# Reading a nanobody interface on the RelE/StbE toxin

The target is the mRNA interferase RelE/StbE from Halanaerobiales.

Target sequence: MKLKFHPEVKNDIDNLDGSVKPRLKSTLNKIKRSPELGKPLGNKSGIDLSGCLKIYFYRKKYRVVYQIMNEEEVMVWSVGKREDQVVYISAYKRILEKGR

Starting nanobody, the first reference, numbered sequentially along the chain: EVQLVESGGGLVQPGGSLRLSCAASGFRVLYRRIAWFRQAPGKEREFVAESRLGGSPTYGASVVGRFTMSRDDSKNTVYLQMNSLRAEDTAVYYCAAGSNEPGNKEYDYWGQGTLVTVSS

This is the structural model for those sequences.
Amino acid sequence: MKLKFHPEVKNDIDNLDGSVKPRLKSTLNKIKRSPELGKPLGNKSGIDLSGCLKIYFYRKKYRVVYQIMNEEEVMVWSVGKREDQVVYISAYKRILEKGR
Amino acid sequence: EVQLVESGGGLVQPGGSLRLSCAASGFRVLYRRIAWFRQAPGKEREFVAESRLGGSPTYGASVVGRFTMSRDDSKNTVYLQMNSLRAEDTAVYYCAAGSNEPGNKEYDYWGQGTLVTVSS
Repeated sequence: MKLKFHPEVKNDIDNLDGSVKPRLKSTLNKIKRSPELGKPLGNKSGIDLSGCLKIYFYRKKYRVVYQIMNEEEVMVWSVGKREDQVVYISAYKRILEKGR
Repeated sequence: EVQLVESGGGLVQPGGSLRLSCAASGFRVLYRRIAWFRQAPGKEREFVAESRLGGSPTYGASVVGRFTMSRDDSKNTVYLQMNSLRAEDTAVYYCAAGSNEPGNKEYDYWGQGTLVTVSS
């Protein structure tokens, strides 16, 4: 599978501490090999992430929100800390913007 | 080779129920949004239902409340449960698969269809 990134994910990654970035790289490689292993997302409190998956990393403190586009491509929509809704809100806004 | 094979069509009386299946091969339904369409003789193809992983399905206005779409990703199959059938539901029913790219409304793969006849 080929990974693609929404342009704003660069900022998500840049906001991570240096110690987190190697674990993100490992997690992205896992997604590339076996994207189906993520946990499906849905519609929660008006944030509709149906069709997206998530994977936690770095002692489950962080997560990647991504979507399998087809048999060839996976899109990474957002990366962020598990404990806040920013990662889900960011993914949702980026998906809506792309669909315009 | 990619295939979508619909089954479960047949003759049913008004008010009856029928369950359609769409078995996929050559790709995983997990990777795609999957839809049901129908086409009656002499009419345009009509959207019936669509499902993506993790979300509630969407339905065409003519079938909402009567039809229920579901997925079994482990069997690589989607289903359409049709209840309270009416004569106007008579059509060939197709399943179709498209990419999950936001804004994409096109479908890359189509089944051959299964005939549903609702008649007294």

Every structure here is computed, and so is every effect on binding, which is judged from how a structure prediction model scored the interface; nothing has been measured.

## 1. R32Y

R32 lies in CDR1 of the binder, where its positive side chain forms a salt bridge with the target's E71. The replacement puts a neutral aromatic residue in its place.

With R32Y in place, the binder appears to underperform the reference by a wide margin in the prediction, so R32 stays. Y32 still rests against E71, and nearby the binder's R28 gains a backbone hydrogen bond to E71 while R52 packs against the target's S50. These additions do not make up the difference. The likely reason is the lost charge pairing: tyrosine can lie beside a glutamate but cannot neutralize it.

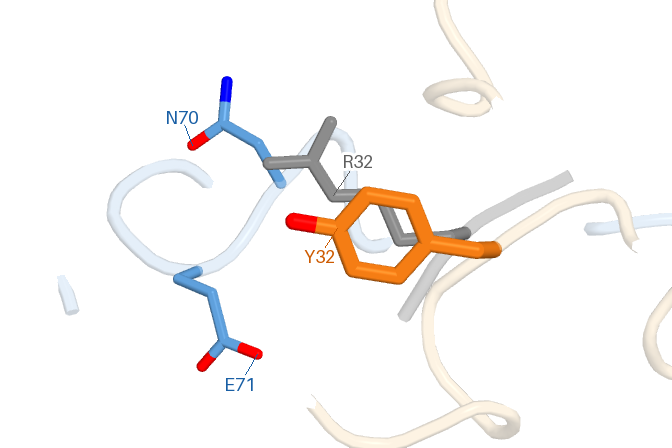
R32Y in close-up, with the old side chain in gray, the new one in orange and the target's N70 and E71 in blue. Here and below, any dashes link polar atoms that lie close in one sampled model; the discussion ignores those that don't recur across predictions.

## 2. G55H + E101S

Two replacements come together here. G55, in CDR2, makes only slight contact with the target's S50. E101, in CDR3, lies at the margin of the target's M69 and K98. Histidine adds a ring at the first position; serine removes both length and negative charge at the second.

G55H + E101S is predicted to be strongly unfavorable for binding, and neither replacement is kept. The model no longer settles on a reliable placement for the binder, so there are no new contacts to interpret. Because the two changes arrive together, the loss cannot be assigned to either one.

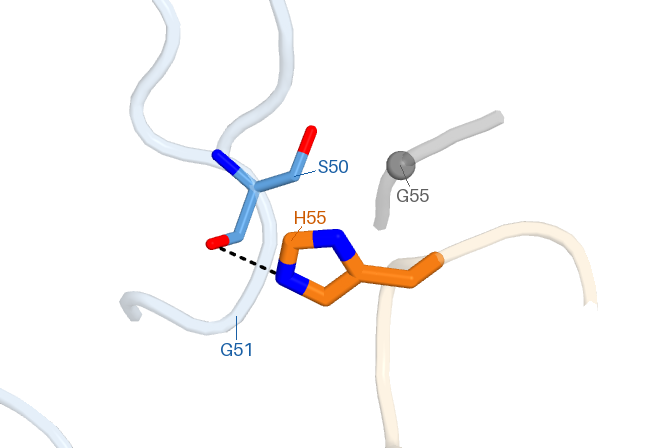
G55H in close-up, with the target's S50 and G51.

## 3. N100K

N100 sits in CDR3 alongside a strand of the target. Its side chain hydrogen-bonds to the backbone of I68 and packs on Q67, while its own backbone pairs with that of M69. Lysine is longer and carries a positive charge.

The N100K variant binds the target far worse, probably, and the reference keeps N100. The predicted pose is lost altogether. A plausible reading is that a long, charged side chain does not fit where a compact, neutral amide had been bonded to the strand.

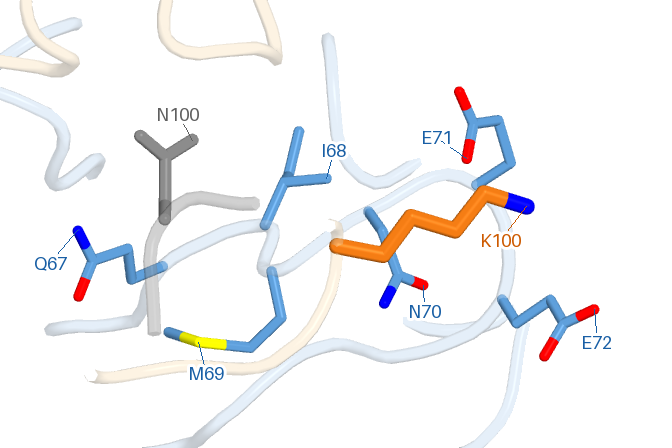
N100K laid onto the earlier design's pose, with the target's Q67, I68, M69, N70, E71 and E72.

## 4. G54V

G54, in CDR2, has no side chain and only grazes the target's P40, L41, G42 and S50. Valine introduces a branched, apolar side chain at this close approach.

Carrying G54V, the binder forms an interaction with the target that is predicted to be much weaker than that of the reference, which therefore stays unchanged. No dependable pose remains. Valine's bulk is the probable difficulty, since the glycine lies close to several target residues at once.

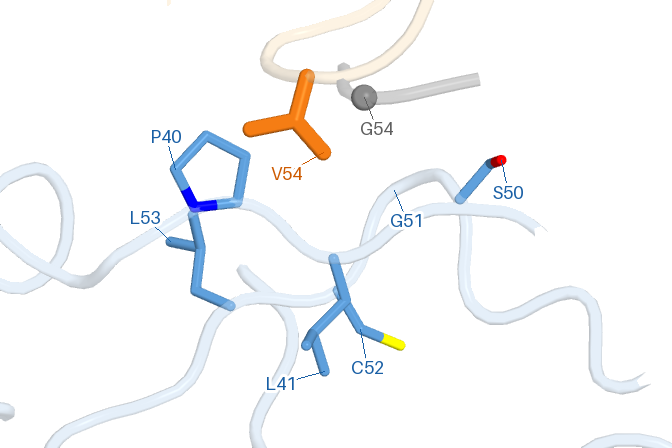
G54V in close-up, with the target's P40, L41, S50, G51, C52 and L53.

## 5. G55Q

This replacement returns to G55, the CDR2 glycine that lightly meets the target's S50. Glutamine gives the position a long, polar, uncharged side chain.

The G55Q variant is expected to show binding on par with the reference, and the glycine is retained. Q55 now packs against S50, a fuller contact than the glycine made. The extra contact seems to count for little, perhaps because a small polar serine offers a modest surface to pack on.

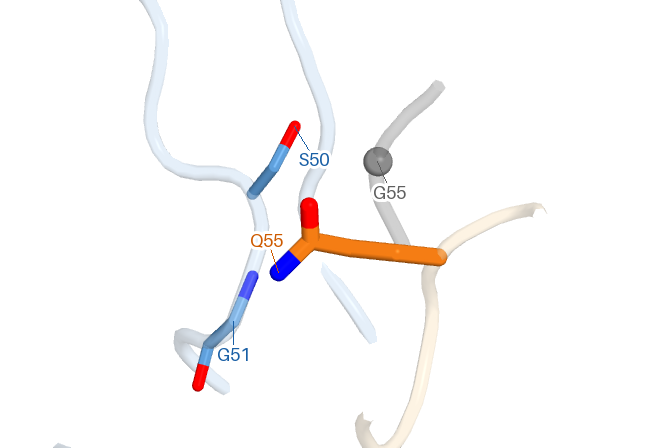
G55Q in close-up, with the target's S50 and G51.

## 6. F27N + P102S

F27, in CDR1, places its aromatic ring against the target's E71. P102, in CDR3, packs into an apolar patch formed by M69, W77 and I95 of the target, beside K98. Both binder residues change to smaller, polar ones.

With F27N + P102S in place, the binder appears to underperform the reference by a large predicted margin, and both original residues remain. The binding pose is no longer defined. Serine would offer the apolar patch much less to pack on, which may contribute, but the pairing leaves each replacement's share unknown.

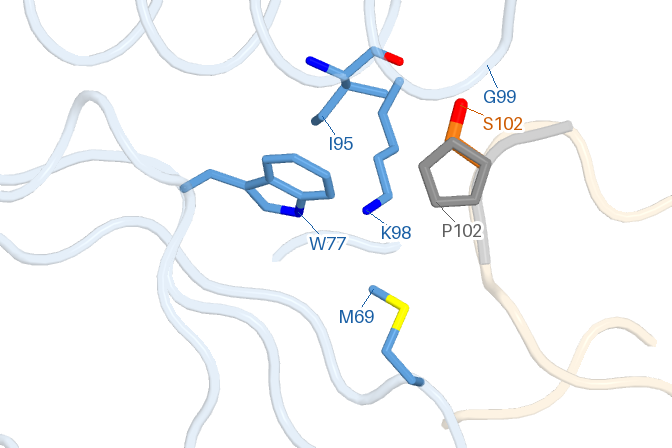
P102S laid onto the earlier design's pose, with the target's M69, W77, I95, K98 and G99.

## 7. N100S

N100 again links CDR3 to the target strand through its side-chain bond to the I68 backbone, its packing on Q67 and its backbone pairing with M69. Serine is also polar, but shorter.

N100S is predicted to be highly unfavorable for binding, so the asparagine stays. The backbone pairing with M69 survives, and the backbone of S100 gains a hydrogen bond to Q67. What disappears is the side-chain bond to I68, along with the packing of the binder's P102 on K98. Serine is probably too short to do the work of the amide.

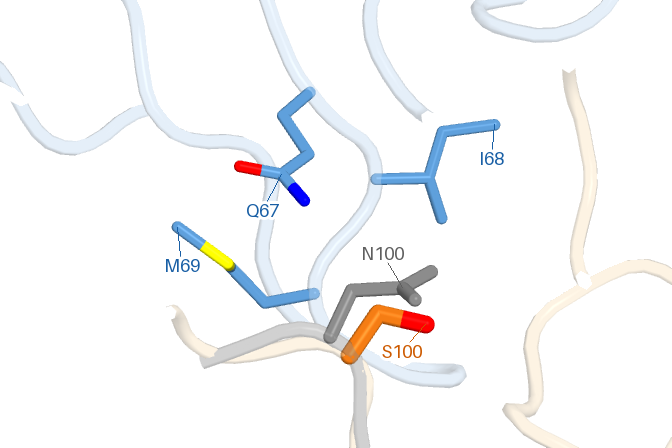
N100S in close-up, with the target's Q67, I68 and M69.

## 8. G103S

G103 follows P102 in CDR3 and comes only lightly near the target's G99. Serine adds a small hydroxyl-bearing side chain.

The G103S variant binds the target about equally, probably, and G103 is kept. S103 lightly touches both K98 and G99. Elsewhere, the binder's S99 gains a hydrogen bond to the backbone of M69, while Y31 loses its bond to E36 and P102 loses its packing on M69. These gains and losses may roughly cancel.

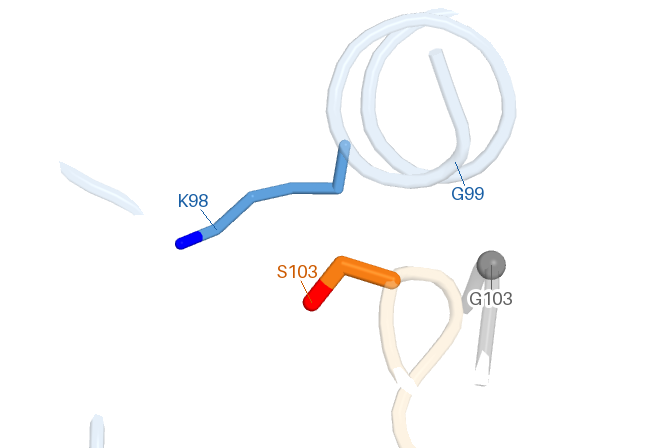
G103S in close-up, with the target's K98 and G99.

## 9. Y31S + P102T

Y31, in CDR1, packs on the target's M1, I68 and E71 and hydrogen-bonds to E36. P102 occupies the apolar patch around M69, W77 and I95. Serine removes the aromatic ring at 31, and threonine puts a polar, branched side chain at 102.

Carrying Y31S + P102T, the binder forms an interaction with the target that is predicted to be far weaker than that of the reference, so neither replacement is adopted. No trustworthy pose is found. Both positions give up apolar surface, a reasonable explanation for the pair but not evidence about either residue alone.

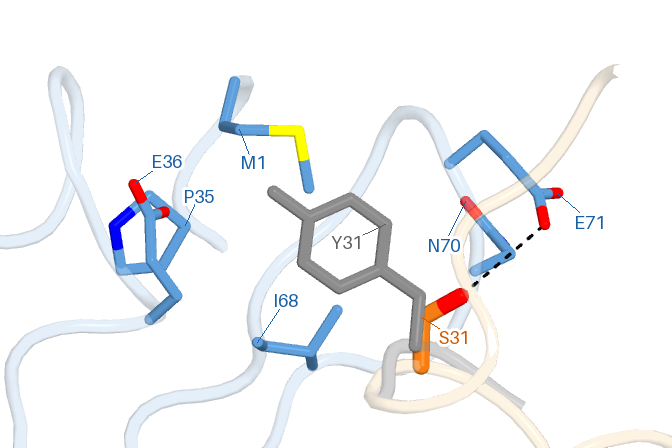
Y31S in close-up, with the target's M1, P35, E36, I68, N70 and E71.

## 10. E101Y

E101 lies in CDR3 at the edge of the target's M69 and K98, making little of either. Tyrosine exchanges its negative charge for a large aromatic ring with a hydroxyl group.

The E101Y variant is predicted to show stronger binding than the reference, and it becomes the new reference. Y101 packs on M69 and hydrogen-bonds to E73, although P102 gives up its own packing on M69. The gain probably comes from aromatic surface placed against an apolar methionine.

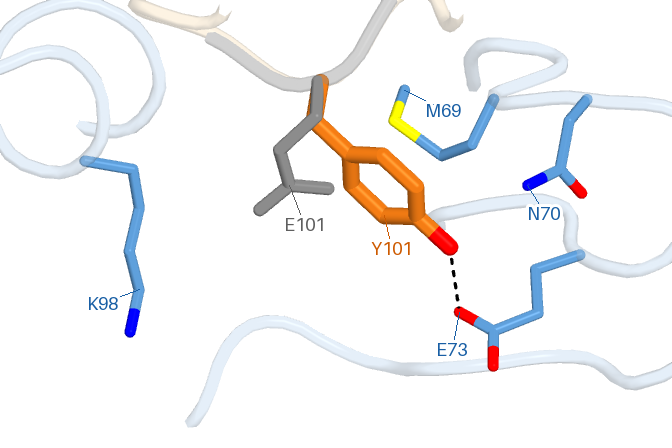
E101Y in close-up, with the target's M69, N70, E73 and K98.

## 11. Y101F + N104E

Y101 now packs on the target's M69 and bonds to E73; phenylalanine keeps the ring but removes the hydroxyl. N104, further along CDR3, has no steady contact with the target, and glutamate gives it a negative charge.

With Y101F + N104E in place, the binder appears to match the reference in the prediction, and Y101 and N104 are retained. F101 packs on both M69 and E73, P102 regains its packing on M69, and E104 still makes no steady contact. The retained ring may explain why so little changes, though the two replacements are not separated.

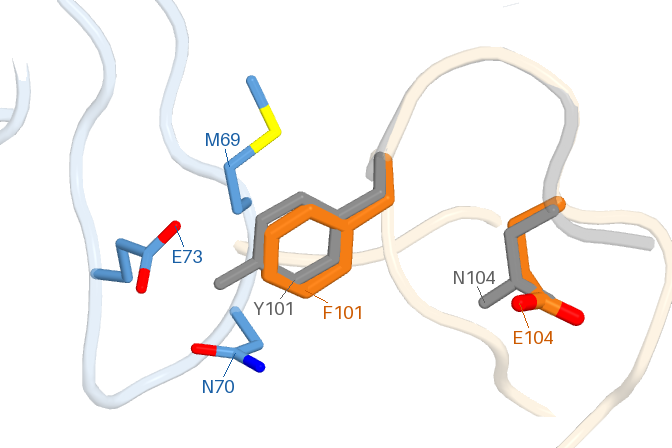
Y101F + N104E in close-up, with the target's M69, N70 and E73.

## 12. F27N

F27 still packs its ring on the target's E71 from CDR1. Here asparagine replaces it alone, in the background that carries Y101.

F27N is predicted to be favorable for binding, and the variant becomes the reference. N27 itself hardly meets E71. Around it, the binder's V2 moves onto E71 and R28 packs on M1 and P35, while L30 loses its packing on E36 and Y31 loses both its packing on M1 and its bond to E36. This mixed exchange does not clearly explain the gain.

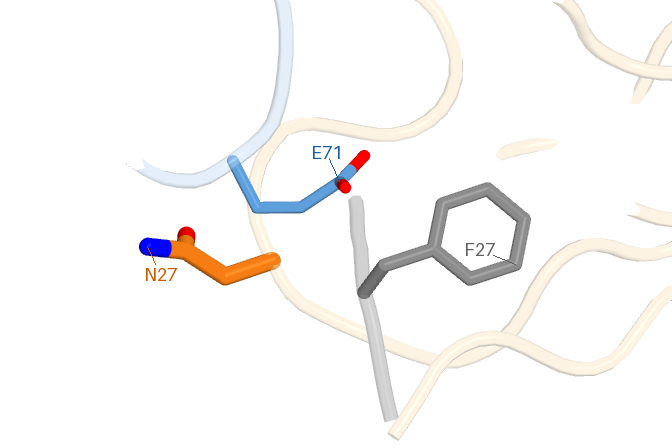
F27N in close-up, with the target's E71.

## 13. G54A

G54 remains the CDR2 glycine that skims the target's P40, L41, G42 and S50. Alanine adds a single methyl group, much less bulk than valine.

The G54A variant binds the target worse, probably, and G54 is kept. A54 has only a light contact with P40, and the binder's R32 no longer packs on E71. These small changes offer no firm explanation for the predicted loss.

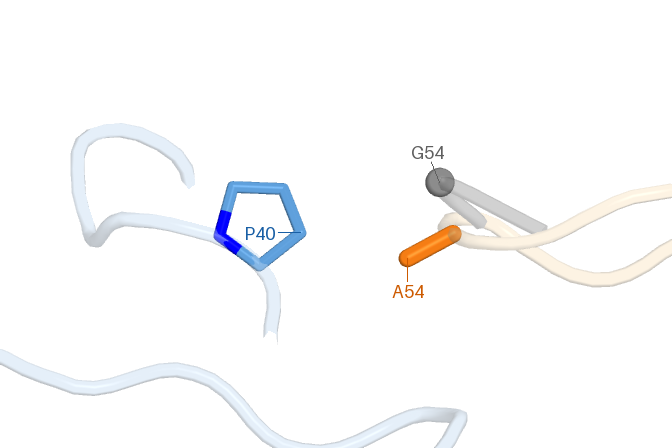
G54A, with the old binder laid onto the new pose and the target's P40.

## 14. G54A + G55A

Both CDR2 glycines now change together. G54 skims P40, L41, G42 and S50 of the target, and G55 lightly meets S50. Each receives a methyl group.

Carrying G54A + G55A, the binder forms an interaction with the target that is predicted to be stronger than that of the reference, and both alanines are carried forward. A54 packs on the target's P40, G51 and L53, and its backbone pairs with that of G51; A55 packs on S50. In CDR1, Y31 gains packing on M1 and P35, while R28 gives up its salt bridge with E36 and packs on E71. The small apolar additions probably help the loop pack more closely, an effect that belongs to the pair.

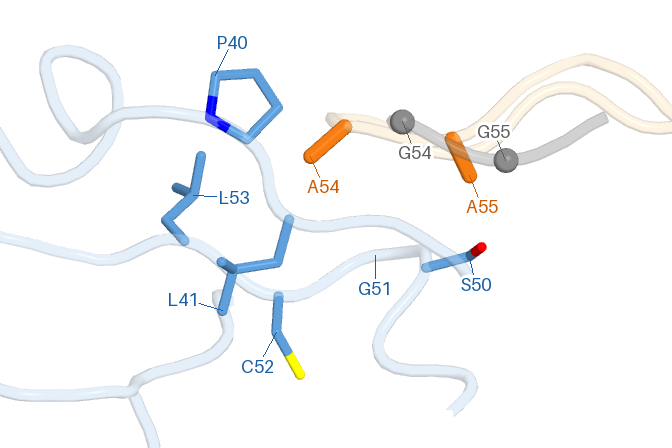
G54A + G55A in close-up, with the target's P40, L41, S50, G51, C52 and L53.

## 15. N100V

N100 still hydrogen-bonds through its side chain to the I68 backbone, pairs backbone to backbone with M69, and packs on M69. Valine has an apolar side chain that cannot hydrogen-bond.

The N100V variant is predicted to show much weaker binding than the reference, so N100 stays. The pose does not hold. Loss of the polar side chain is the likely cause, as valine cannot replace its bond to the strand.

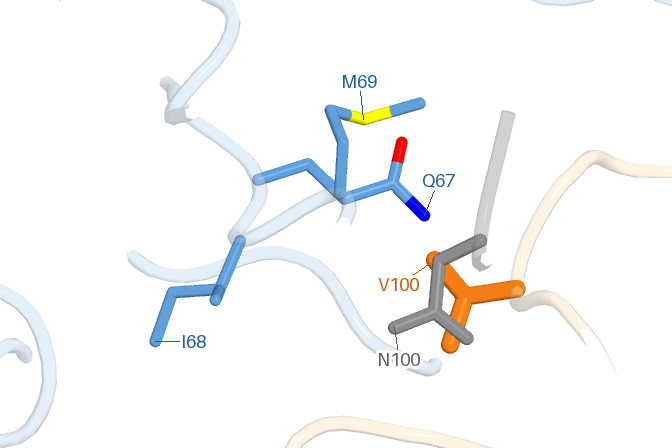
N100V in close-up, with the target's Q67, I68 and M69.

## 16. P102L

P102 packs on the target's W77, I95 and K98. Leucine is also apolar, but larger and more flexible.

With P102L in place, the binder appears to underperform the reference severely in the prediction, and the proline is kept. No stable placement emerges. Apolar character alone is evidently not enough in the model; proline's compact, rigid shape may matter too.

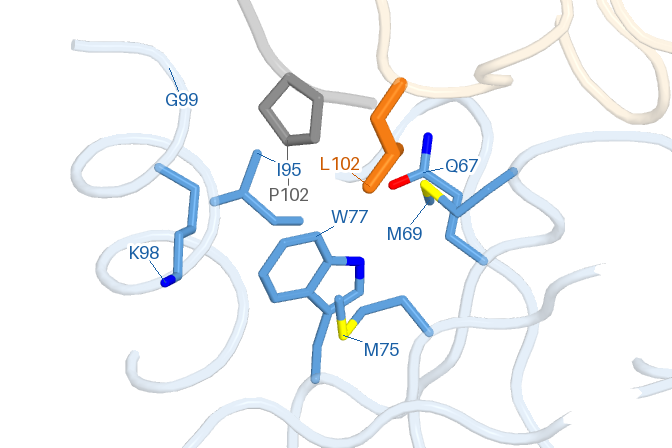
P102L laid onto the earlier design's pose, with the target's Q67, M69, M75, W77, I95, K98 and G99.

## 17. R52D

R52, in CDR2, hydrogen-bonds through its side chain to the backbone of the target's S50. Aspartate is shorter and reverses the charge.

R52D is predicted to be very unfavorable for binding, and R52 remains. The binder shifts, and D52 has no steady contact with the target. The binder's R32 takes up a bond to the S50 backbone, but R28 loses its packing on E71, and Y31 its packing on M1 and P35. Aspartate probably lacks the reach to replace arginine here.

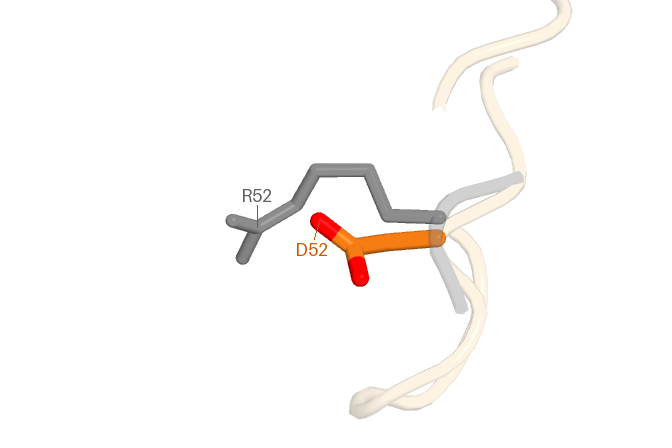
R52D, with the old binder laid onto the new pose and no target residue close enough to be drawn.

## The resulting design

The best design is the G54A + G55A variant, which also carries E101Y and F27N. It is predicted to bind far better than the starting nanobody.

Final sequence: EVQLVESGGGLVQPGGSLRLSCAASGNRVLYRRIAWFRQAPGKEREFVAESRLAASPTYGASVVGRFTMSRDDSKNTVYLQMNSLRAEDTAVYYCAAGSNYPGNKEYDYWGQGTLVTVSS

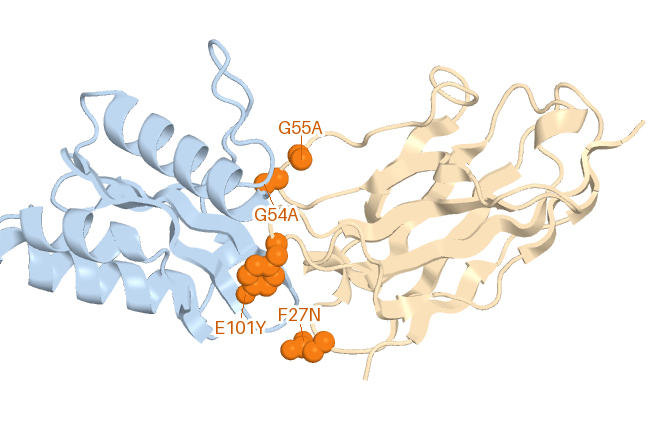
The whole final complex, with the target in pale blue, the binder in pale orange and the side chains that differ from the start as orange spheres.

## What this target wants from a binder

The predictions favor a CDR3 that follows the target strand around I68 and M69. Position 100 needs asparagine's compact, neutral amide: lysine, serine and valine all fare far worse. Position 101 favors an aromatic ring over M69; tyrosine improves on glutamate, and phenylalanine seems to serve as well, though it was tried only alongside N104E. Position 102 favors proline against W77 and I95. Leucine fails there by itself, while serine and threonine fail only in company with other changes.

In CDR1, R32 should keep its positive charge for E71. Y31 makes broad contacts around M1, P35 and E71 and looks worth keeping, but its one replacement came with a change at P102. Asparagine at 27 is favored once Y101 is present, for reasons the contacts leave unclear.

In CDR2, R52 should keep its long side chain near S50, and aspartate is best avoided. Position 54 has little room: valine is strongly disfavored, and alanine helps only when alanine also occupies 55. Position 55 itself tolerates glutamine. Overall, the predictions favor small side chains where CDR2 meets P40 and G51, positive charge opposite E71, and a precise polar and apolar fit along the strand, where added bulk or charge is a poor substitute.